Interviewer: What surface of the target does the binder cover?

Designer: A mostly helical face of an aldolase from Thalassospira, or possibly of one domain of it, where hydrophobic side chains lie among charged and polar ones. All structures and binding effects here come from computation, not measurement.

Interviewer: The target sequence is MSDKRLKSFAAKASHSESQHFAEVQRDFVVSIRRNRKLAHWVTEVLGLEKGNDYFSQLNDADLRAAGSDVVVDKVLADLRDRGLELSRADVKAKLEAFEHAAREEYDRENPTVP

The starting design, a 69-residue minibinder, is DWEEELEELLREEMPEEEREEAAELIEEAVSANGVSISRSTLRYLVRLFKRSKSREEARVFFKDVIAEA

Predicted structure:
């Protein structure tokens, strides 16, 4: 069995794992920054008190399931509870805009181009 | 004070056998920043520990959350 072949498999596996973890971390940070931006918007729209940590509430909601649906539905419920008549589509559009902004921010800070 | 709140949250959220490890990693992350931390953020970190796949993943995620808090 060739040493060259074994080294090639090990190098490939190591590269794939590093690339995967970097992508996982990027997605996590983008989600956290998205939630901060979304929480800021909700806090202002609803006039929430300074001690109300909506950011942490969104992060906690995000843990319950993959994807953003739980976060969208939480924000929608909280807006409706305060008498605001935004649709689910309106809230989803806000989330997506903030996520795009967070992704652009992260990618600017963490370029992967040599 | 946050250490007492963390101990309460661990009692509420974690099986007894995992509390020491969770406390170690969360205390490490919070102490490294030297800032006051809210109970809501501590609760999130405890719940995030339960979702983390490894100690290394938890450390990275905790650092990222605290930086944004």
């Amino acid at each position: 069995m060739s040493d060259k072949r074994l080294k090639s498999f090990a190098a490939k596996a190591s590269h794939s794992e590093s690339q995967h973890f970097a992508e996982v971390q990027r997605d996590f940070v983008v989600s956290i920054r998205r939630n901060r931006k979304l929480a800021h918007w909700v806090t202002e729209v609803l006039g929430l008190e300074k001690g109300n940590d909506y950011f942490s509430q969104l992060n906690d909601a995000d843990l319950r399931a993959a994807g953003s649906d739980v976060v969208v539905d939480k924000v929608l419920a909280d807006l409706r509870d305060r008498g605001l008549e935004l649709s689910r589509a309106d809230v989803k559009a806000k989330l997506e805009a903030f996520e795009h902004a967070a992704r652009e921010e992260y990618d600017r800070e963490n370029p992967t181009v040599p | 004070d946050w250490e007492e709140e963390l101990e309460e949250l661990l009692r509420e959220e974690m099986p007894e056998e995992e509390r020491e490890e969770a406390a170690e990693l969360i205390e490490e992350a919070v102490s490294a920043n030297g800032v006051s931390i809210s109970r809501s953020t501590l609760r999130y970190l405890v719940r995030l520990f339960k979702r983390s796949k490894s100690r290394e993943e938890a450390r990275v995620f905790f650092k990222d959350v605290i930086a944004e808090a």

Each trial alters the current lead, the best design so far. What does leucine in place of the binder's Glu68, in helix 4, do?

Designer: Computed binding goes down sharply, so the starting design stays. Glu68 lies against the target's Ile32, Arg33 and Phe55 and forms salt bridges with Arg33 and Arg36. With leucine, the binder cannot be placed with confidence. A purely hydrophobic side chain may be a poor neighbour for those arginines.

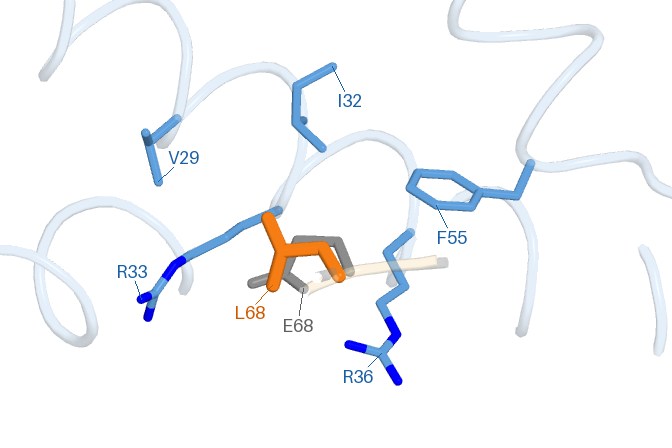
Leucine (orange) in place of Glu68 (gray), with target residues in blue, including Ile32, Arg33, Arg36 and Phe55. The close-ups each come from a single predicted structure, whose polar contacts are dashed; the discussion ignores those that don't recur across predictions.

Interviewer: And glutamate in place of Asp64, on the same helix?

Designer: It ranks better and becomes the current lead. Aspartate rests on the target's Phe28 and Val29, whereas glutamate rests on Val29 and Ile32 and forms a salt bridge with Arg33. The extra methylene probably supplies both reach and packing surface.

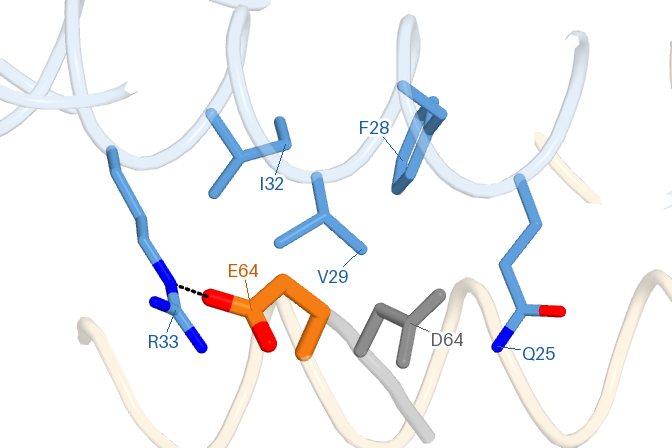
Glutamate in place of Asp64, with the target's Phe28, Val29, Ile32 and Arg33.

Interviewer: What about glutamine in place of Glu57?

Designer: The ranking hardly moves, and glutamate stays. Glu57, early in helix 4, leans on the target's Phe21, while glutamine only grazes Val24. Neither the charge nor that contact appears essential.

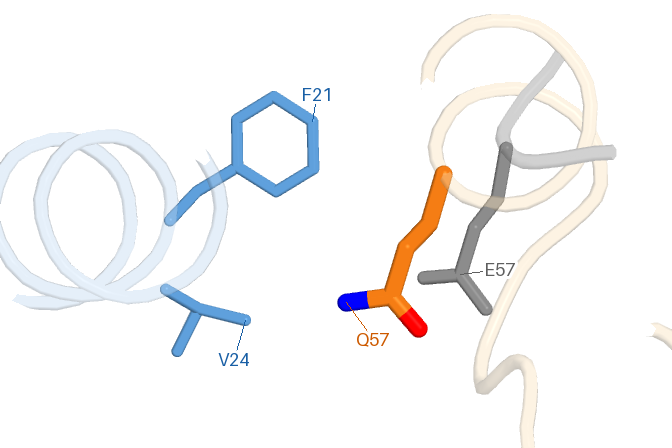
Glutamine in place of Glu57, near the target's Phe21 and Val24.

Interviewer: How does glutamine in place of Glu68 fare?

Designer: This design is predicted to bind more tightly and takes over as lead. Glutamine gives up the salt bridge to the target's Arg36 but keeps the backbone hydrogen bond to it, along with the packing against Ile32, Arg33, Arg36 and Phe55. Given the leucine result, I infer that the position needs polarity more than charge, though the contacts don't explain the gain.

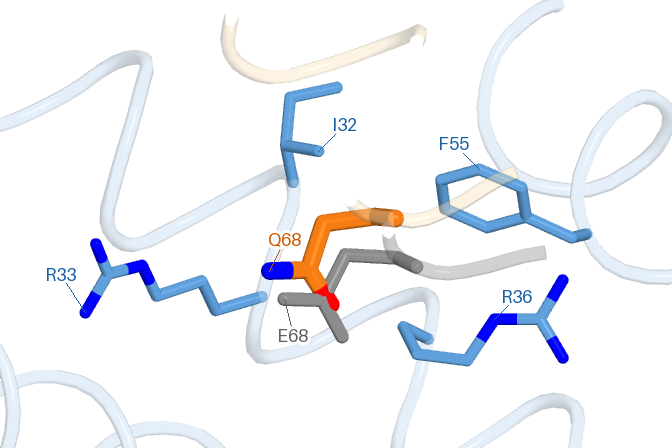
Glutamine in place of Glu68, with the target's Ile32, Arg33, Arg36 and Phe55.

Interviewer: In helix 3, what comes of methionine in place of Thr41?

Designer: Computed binding is about level, so threonine remains. It only brushes the target's Ser56, while methionine reaches Phe55 and has a backbone hydrogen bond with Ser56. Other contacts shift too: the binder's Tyr44, for instance, gains the target's Asp60 but loses Ile32. The gains and losses may cancel.

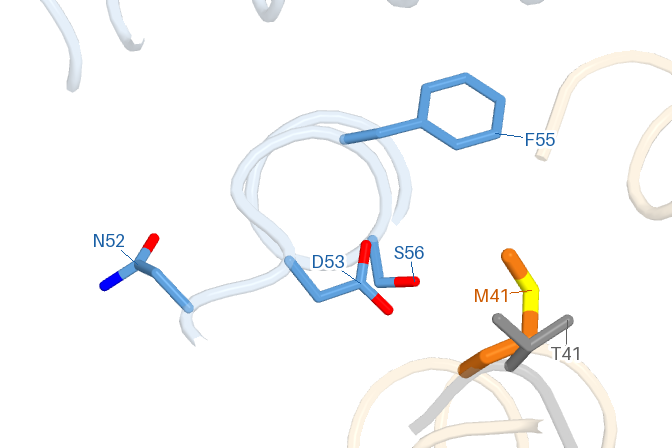
Methionine in place of Thr41, near the target's Asp53, Phe55 and Ser56.

Interviewer: And valine in place of Ser52, in the loop after that helix?

Designer: It is expected to help, and it joins the current lead. Serine skims the target's Phe9, valine has no stable target contact, and the binder's Arg47 stops packing against the target's Leu63. None of that explains the improvement; an effect on the loop's shape is only a guess.

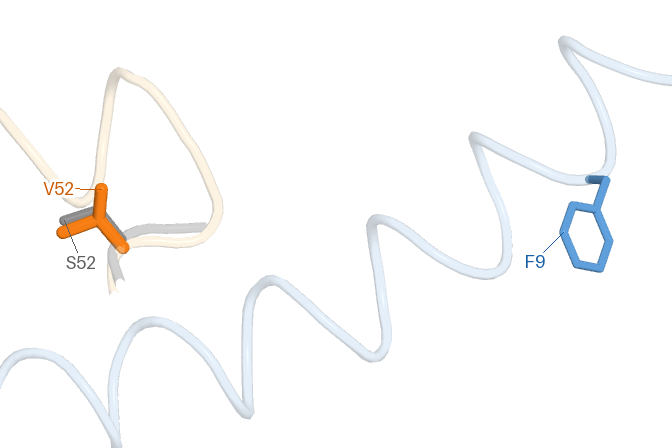
Valine in place of Ser52, with the target's Phe9.

Interviewer: What does glutamine in place of Ala69, the binder's C-terminal residue, do?

Designer: It ranks about the same and is not kept. Both side chains make only glancing contact with the target's Arg36 and Phe55, so the longer, polar one finds no new partner.

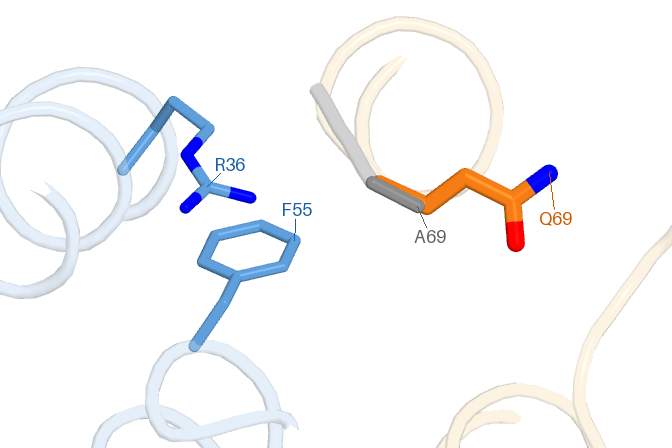
Glutamine in place of Ala69, near the target's Arg36 and Phe55.

Interviewer: And valine in place of Ala69?

Designer: Computed binding again holds steady, and alanine stays. Valine grazes the same target residues, while the binder's Arg47 loses its salt bridge with the target's Asp60. This chain end seems too peripheral for either substitution to matter.

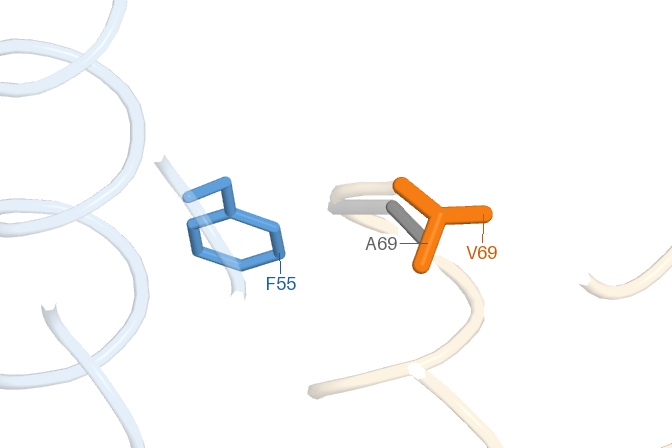
Valine in place of Ala69, with the target's Phe55.

Interviewer: What about isoleucine in place of the binder's Val60, in helix 4?

Designer: It is expected neither to help nor to hurt, so valine stays. Valine sits against the target's Gln25, and the larger isoleucine also reaches Phe21. Added hydrophobic contact does not automatically improve a prediction.

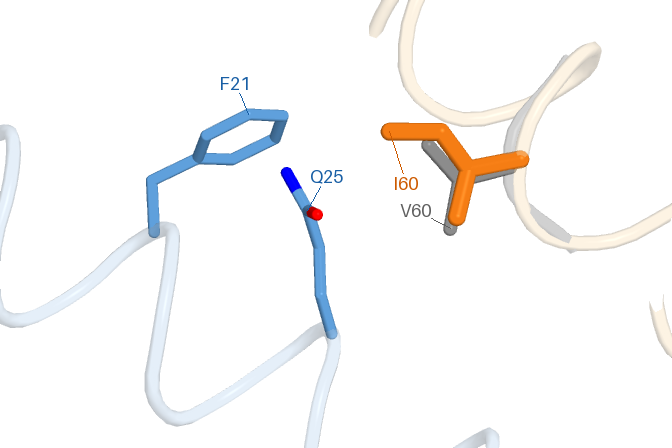
Isoleucine in place of Val60, with the target's Phe21 and Gln25.

Interviewer: How does tyrosine in place of Val65, further along that helix, fare?

Designer: It is predicted to bind more weakly and is dropped. Valine nestles against the target's Phe28 and Ile32. Tyrosine keeps those, adds Phe55 and Asn59, and hydrogen bonds to Asn59. But despite some gains elsewhere, the binder's Tyr44 loses Ile32, and its Ser38 and Ser40 lose the target's Asp53. The bulky ring probably displaces its neighbours.

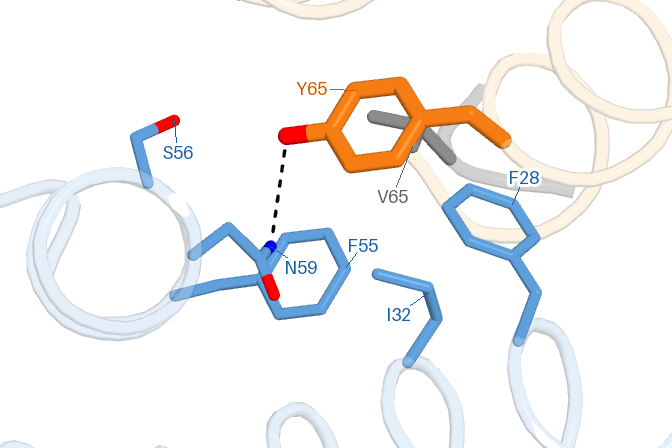
Tyrosine in place of Val65, with the target's Phe28, Ile32, Phe55 and Asn59.

Interviewer: And valine in place of Leu10, in helix 1?

Designer: The ranking is essentially unchanged, and leucine is retained. Neither residue has a lasting target contact. The binder's Ser40 and Arg47 lose their links to the target's Asp53 and Asp60 respectively, at no evident cost.

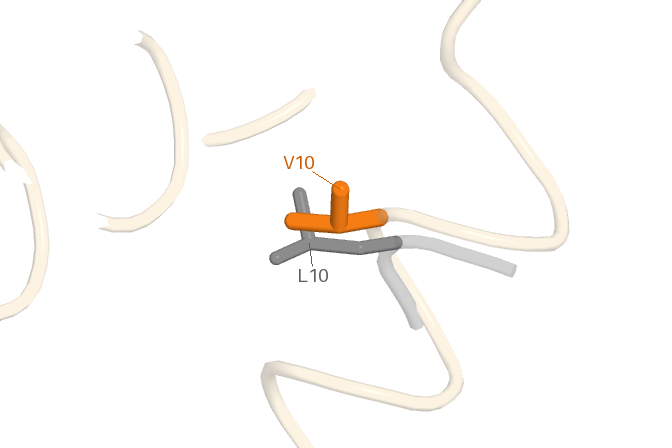
Valine in place of Leu10, with no target residue close enough to be drawn.

Interviewer: What happens with asparagine in place of Arg47, in helix 3?

Designer: Computed binding stays roughly where it is, so the current lead stands. The salt bridge to the target's Asp60 disappears, the short asparagine merely brushes Leu63, and the binder's Ser40 slips off the target's Asp53. That bridge looks dispensable, perhaps because water competes for the charges.

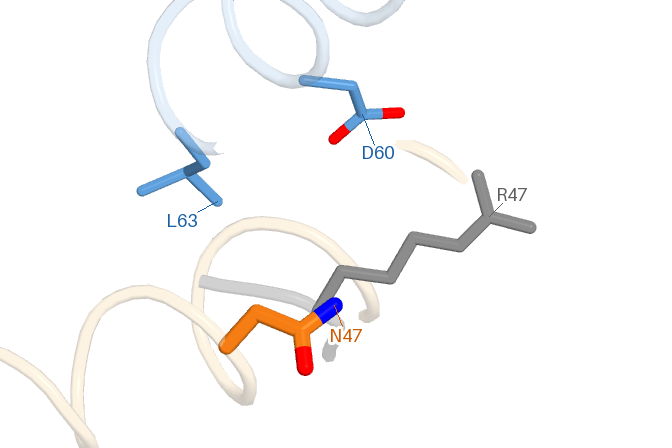
Asparagine in place of Arg47, near the target's Asp60 and Leu63.

Interviewer: And arginine in place of the binder's Glu56, in helix 4?

Designer: It ranks about level and is not adopted. Either side chain lies against the target's Phe21, suggesting that the sign of the charge matters little. Elsewhere, the binder's Glu18 gains a salt bridge with the target's Arg5 and its Glu21 meets the target's Phe9, while its Ser40 loses the target's Asp53.

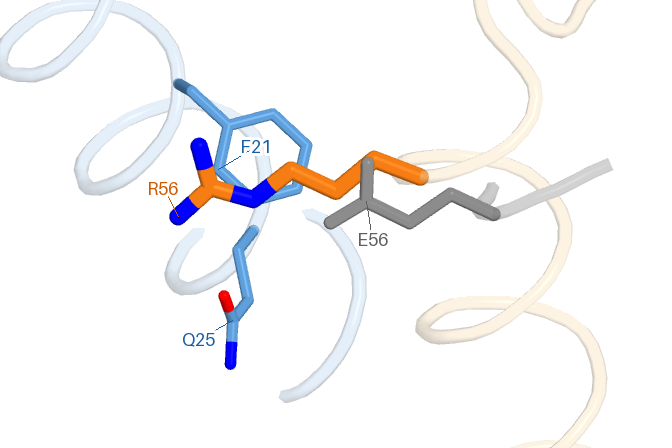
Arginine in place of Glu56, with the target's Phe21 and Gln25.

Interviewer: What does glutamate in place of Tyr44, in helix 3, do?

Designer: It ranks far worse, so tyrosine stays. The ring spans the target's Ile32, Asn59 and Leu63. Glutamate holds only Asn59, with a hydrogen bond, and the binder's Ser38 loses its hydrogen bond to the target's Asp53. Lost hydrophobic packing is the likely cause, and a negative charge near the target's Asp60 may add to it.

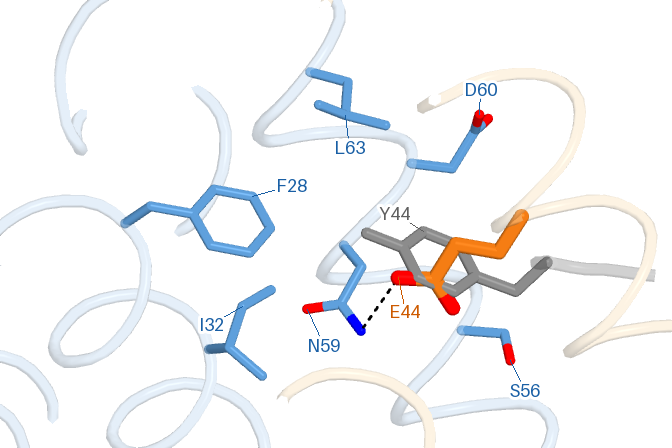
Glutamate in place of Tyr44, with the target's Ile32, Asn59, Asp60 and Leu63.

Interviewer: How about tyrosine in place of Phe61, in helix 4?

Designer: Computed binding shows no real change, and phenylalanine remains. Both rings sit against the target's Gln25 and Phe28, so the hydroxyl seems tolerated without being useful.

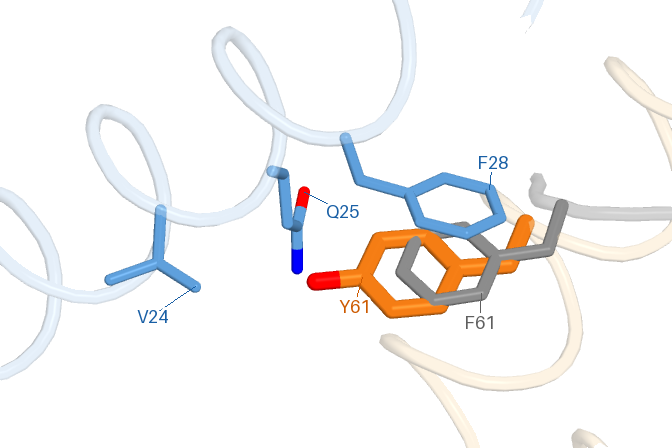
Tyrosine in place of Phe61, with the target's Gln25 and Phe28.

Interviewer: And leucine in place of the binder's Val60?

Designer: It is predicted to bind about as tightly, and is not carried forward. Leucine meets the target's Gln25 just as valine does. Taken with isoleucine, this suggests that the exact shape of the branched side chain is unimportant here.

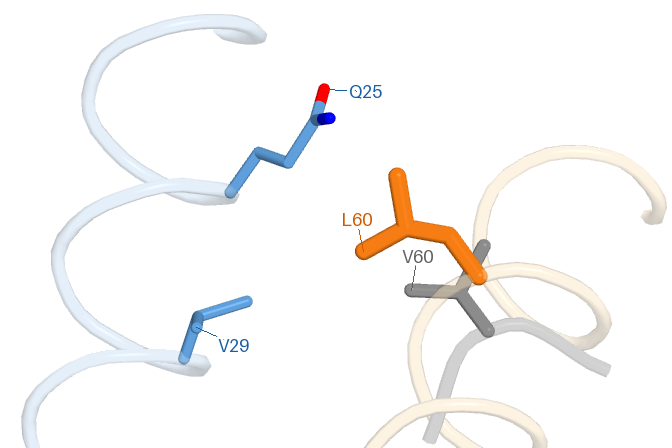
Leucine in place of Val60, near the target's Gln25 and Val29.

Interviewer: What comes of threonine in place of Phe61?

Designer: That mutation is expected to hurt, and it is discarded. Threonine still touches the target's Phe28 but no longer reaches Gln25. Since tyrosine is tolerated, the position probably needs the breadth that an aromatic ring provides.

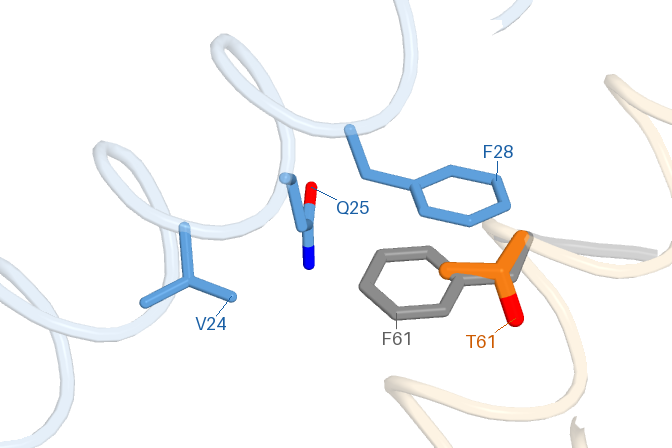
Threonine in place of Phe61, with the target's Gln25 and Phe28.

Interviewer: And aspartate in place of Glu64, restoring the starting residue?

Designer: Computed binding goes down steeply, so glutamate stays. In this background aspartate does form the salt bridge with the target's Arg33 and still touches Val29, but it loses the packing against Ile32 and Arg33. Glutamate's advantage therefore seems to lie in its longer carbon chain, beyond the charge pairing.

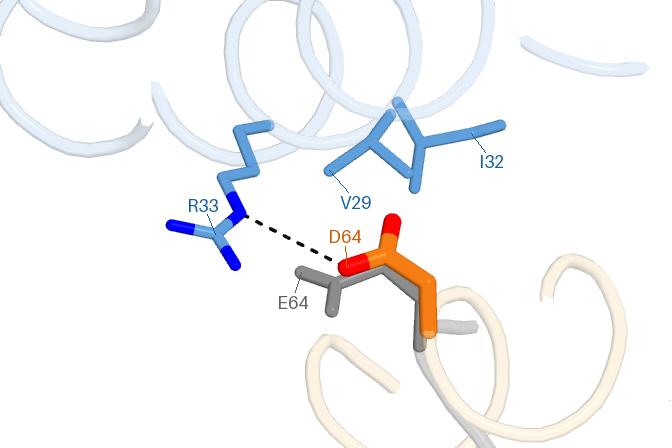
Aspartate in place of Glu64, with the target's Val29, Ile32 and Arg33.

Interviewer: What about proline in place of Glu57?

Designer: It ranks worse and is not kept. Proline still contacts the target's Phe21, which the binder's Phe61 now also reaches, while the binder's Arg47 loses a salt bridge that already looks dispensable. As glutamine is tolerated here, I suspect the backbone: proline is rigid and lacks an amide hydrogen, so it may distort helix 4.

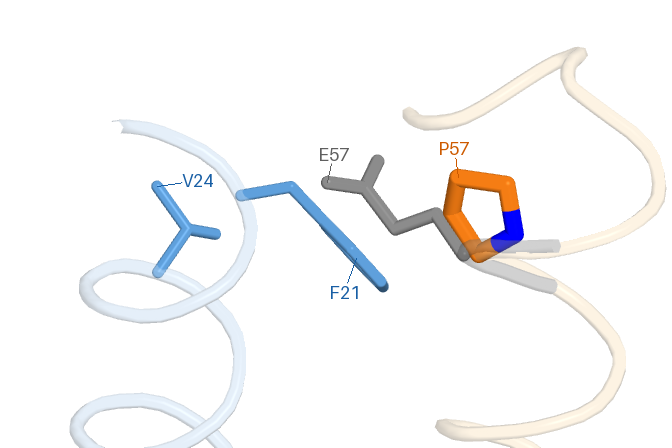
Proline in place of Glu57, near the target's Phe21 and Val24.

Interviewer: Which design is best overall?

Designer: The one with glutamate in place of Asp64, glutamine in place of Glu68 and valine in place of Ser52. It ranks far better than the start, with a confidently predicted interface.

Its sequence is DWEEELEELLREEMPEEEREEAAELIEEAVSANGVSISRSTLRYLVRLFKRVKSREEARVFFKEVIAQA

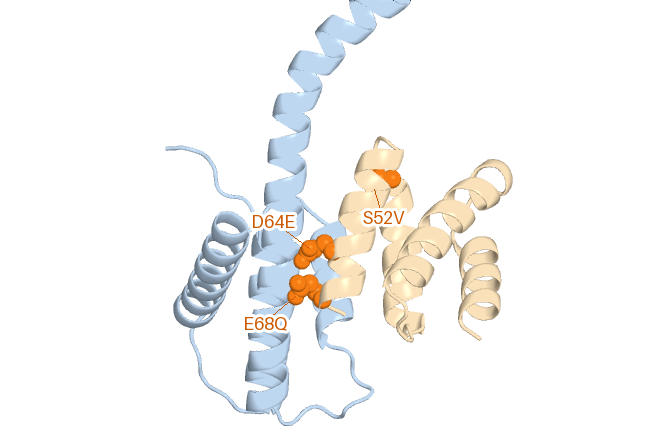
The whole final complex, with the target pale blue, the binder pale orange and the side chains that differ from the start as orange spheres.

Interviewer: So what does this target want from a binder?

Designer: The predictions favor helices 3 and 4 covering the patch around the target's Phe28 and Ile32. That means a broad ring at binder position 44, spanning the target's Ile32, Asn59 and Leu63, an aromatic at 61 against its Gln25 and Phe28, and a compact hydrophobic residue at 65. Beside the target's arginines, they favor glutamate at binder position 64 and a long, neutral, polar side chain at 68. Valine is preferred at 52, for unclear reasons, while binder positions 10, 41, 47, 56, 60 and 69 tolerate the substitutions tried.

They argue against leucine at 68, a shortened side chain at 64, a bulky ring at 65, proline at 57, and trading the rings at 44 or 61 for smaller polar residues. Overall, preserving the central packing appears to matter more to predicted binding than adding contacts around its edge.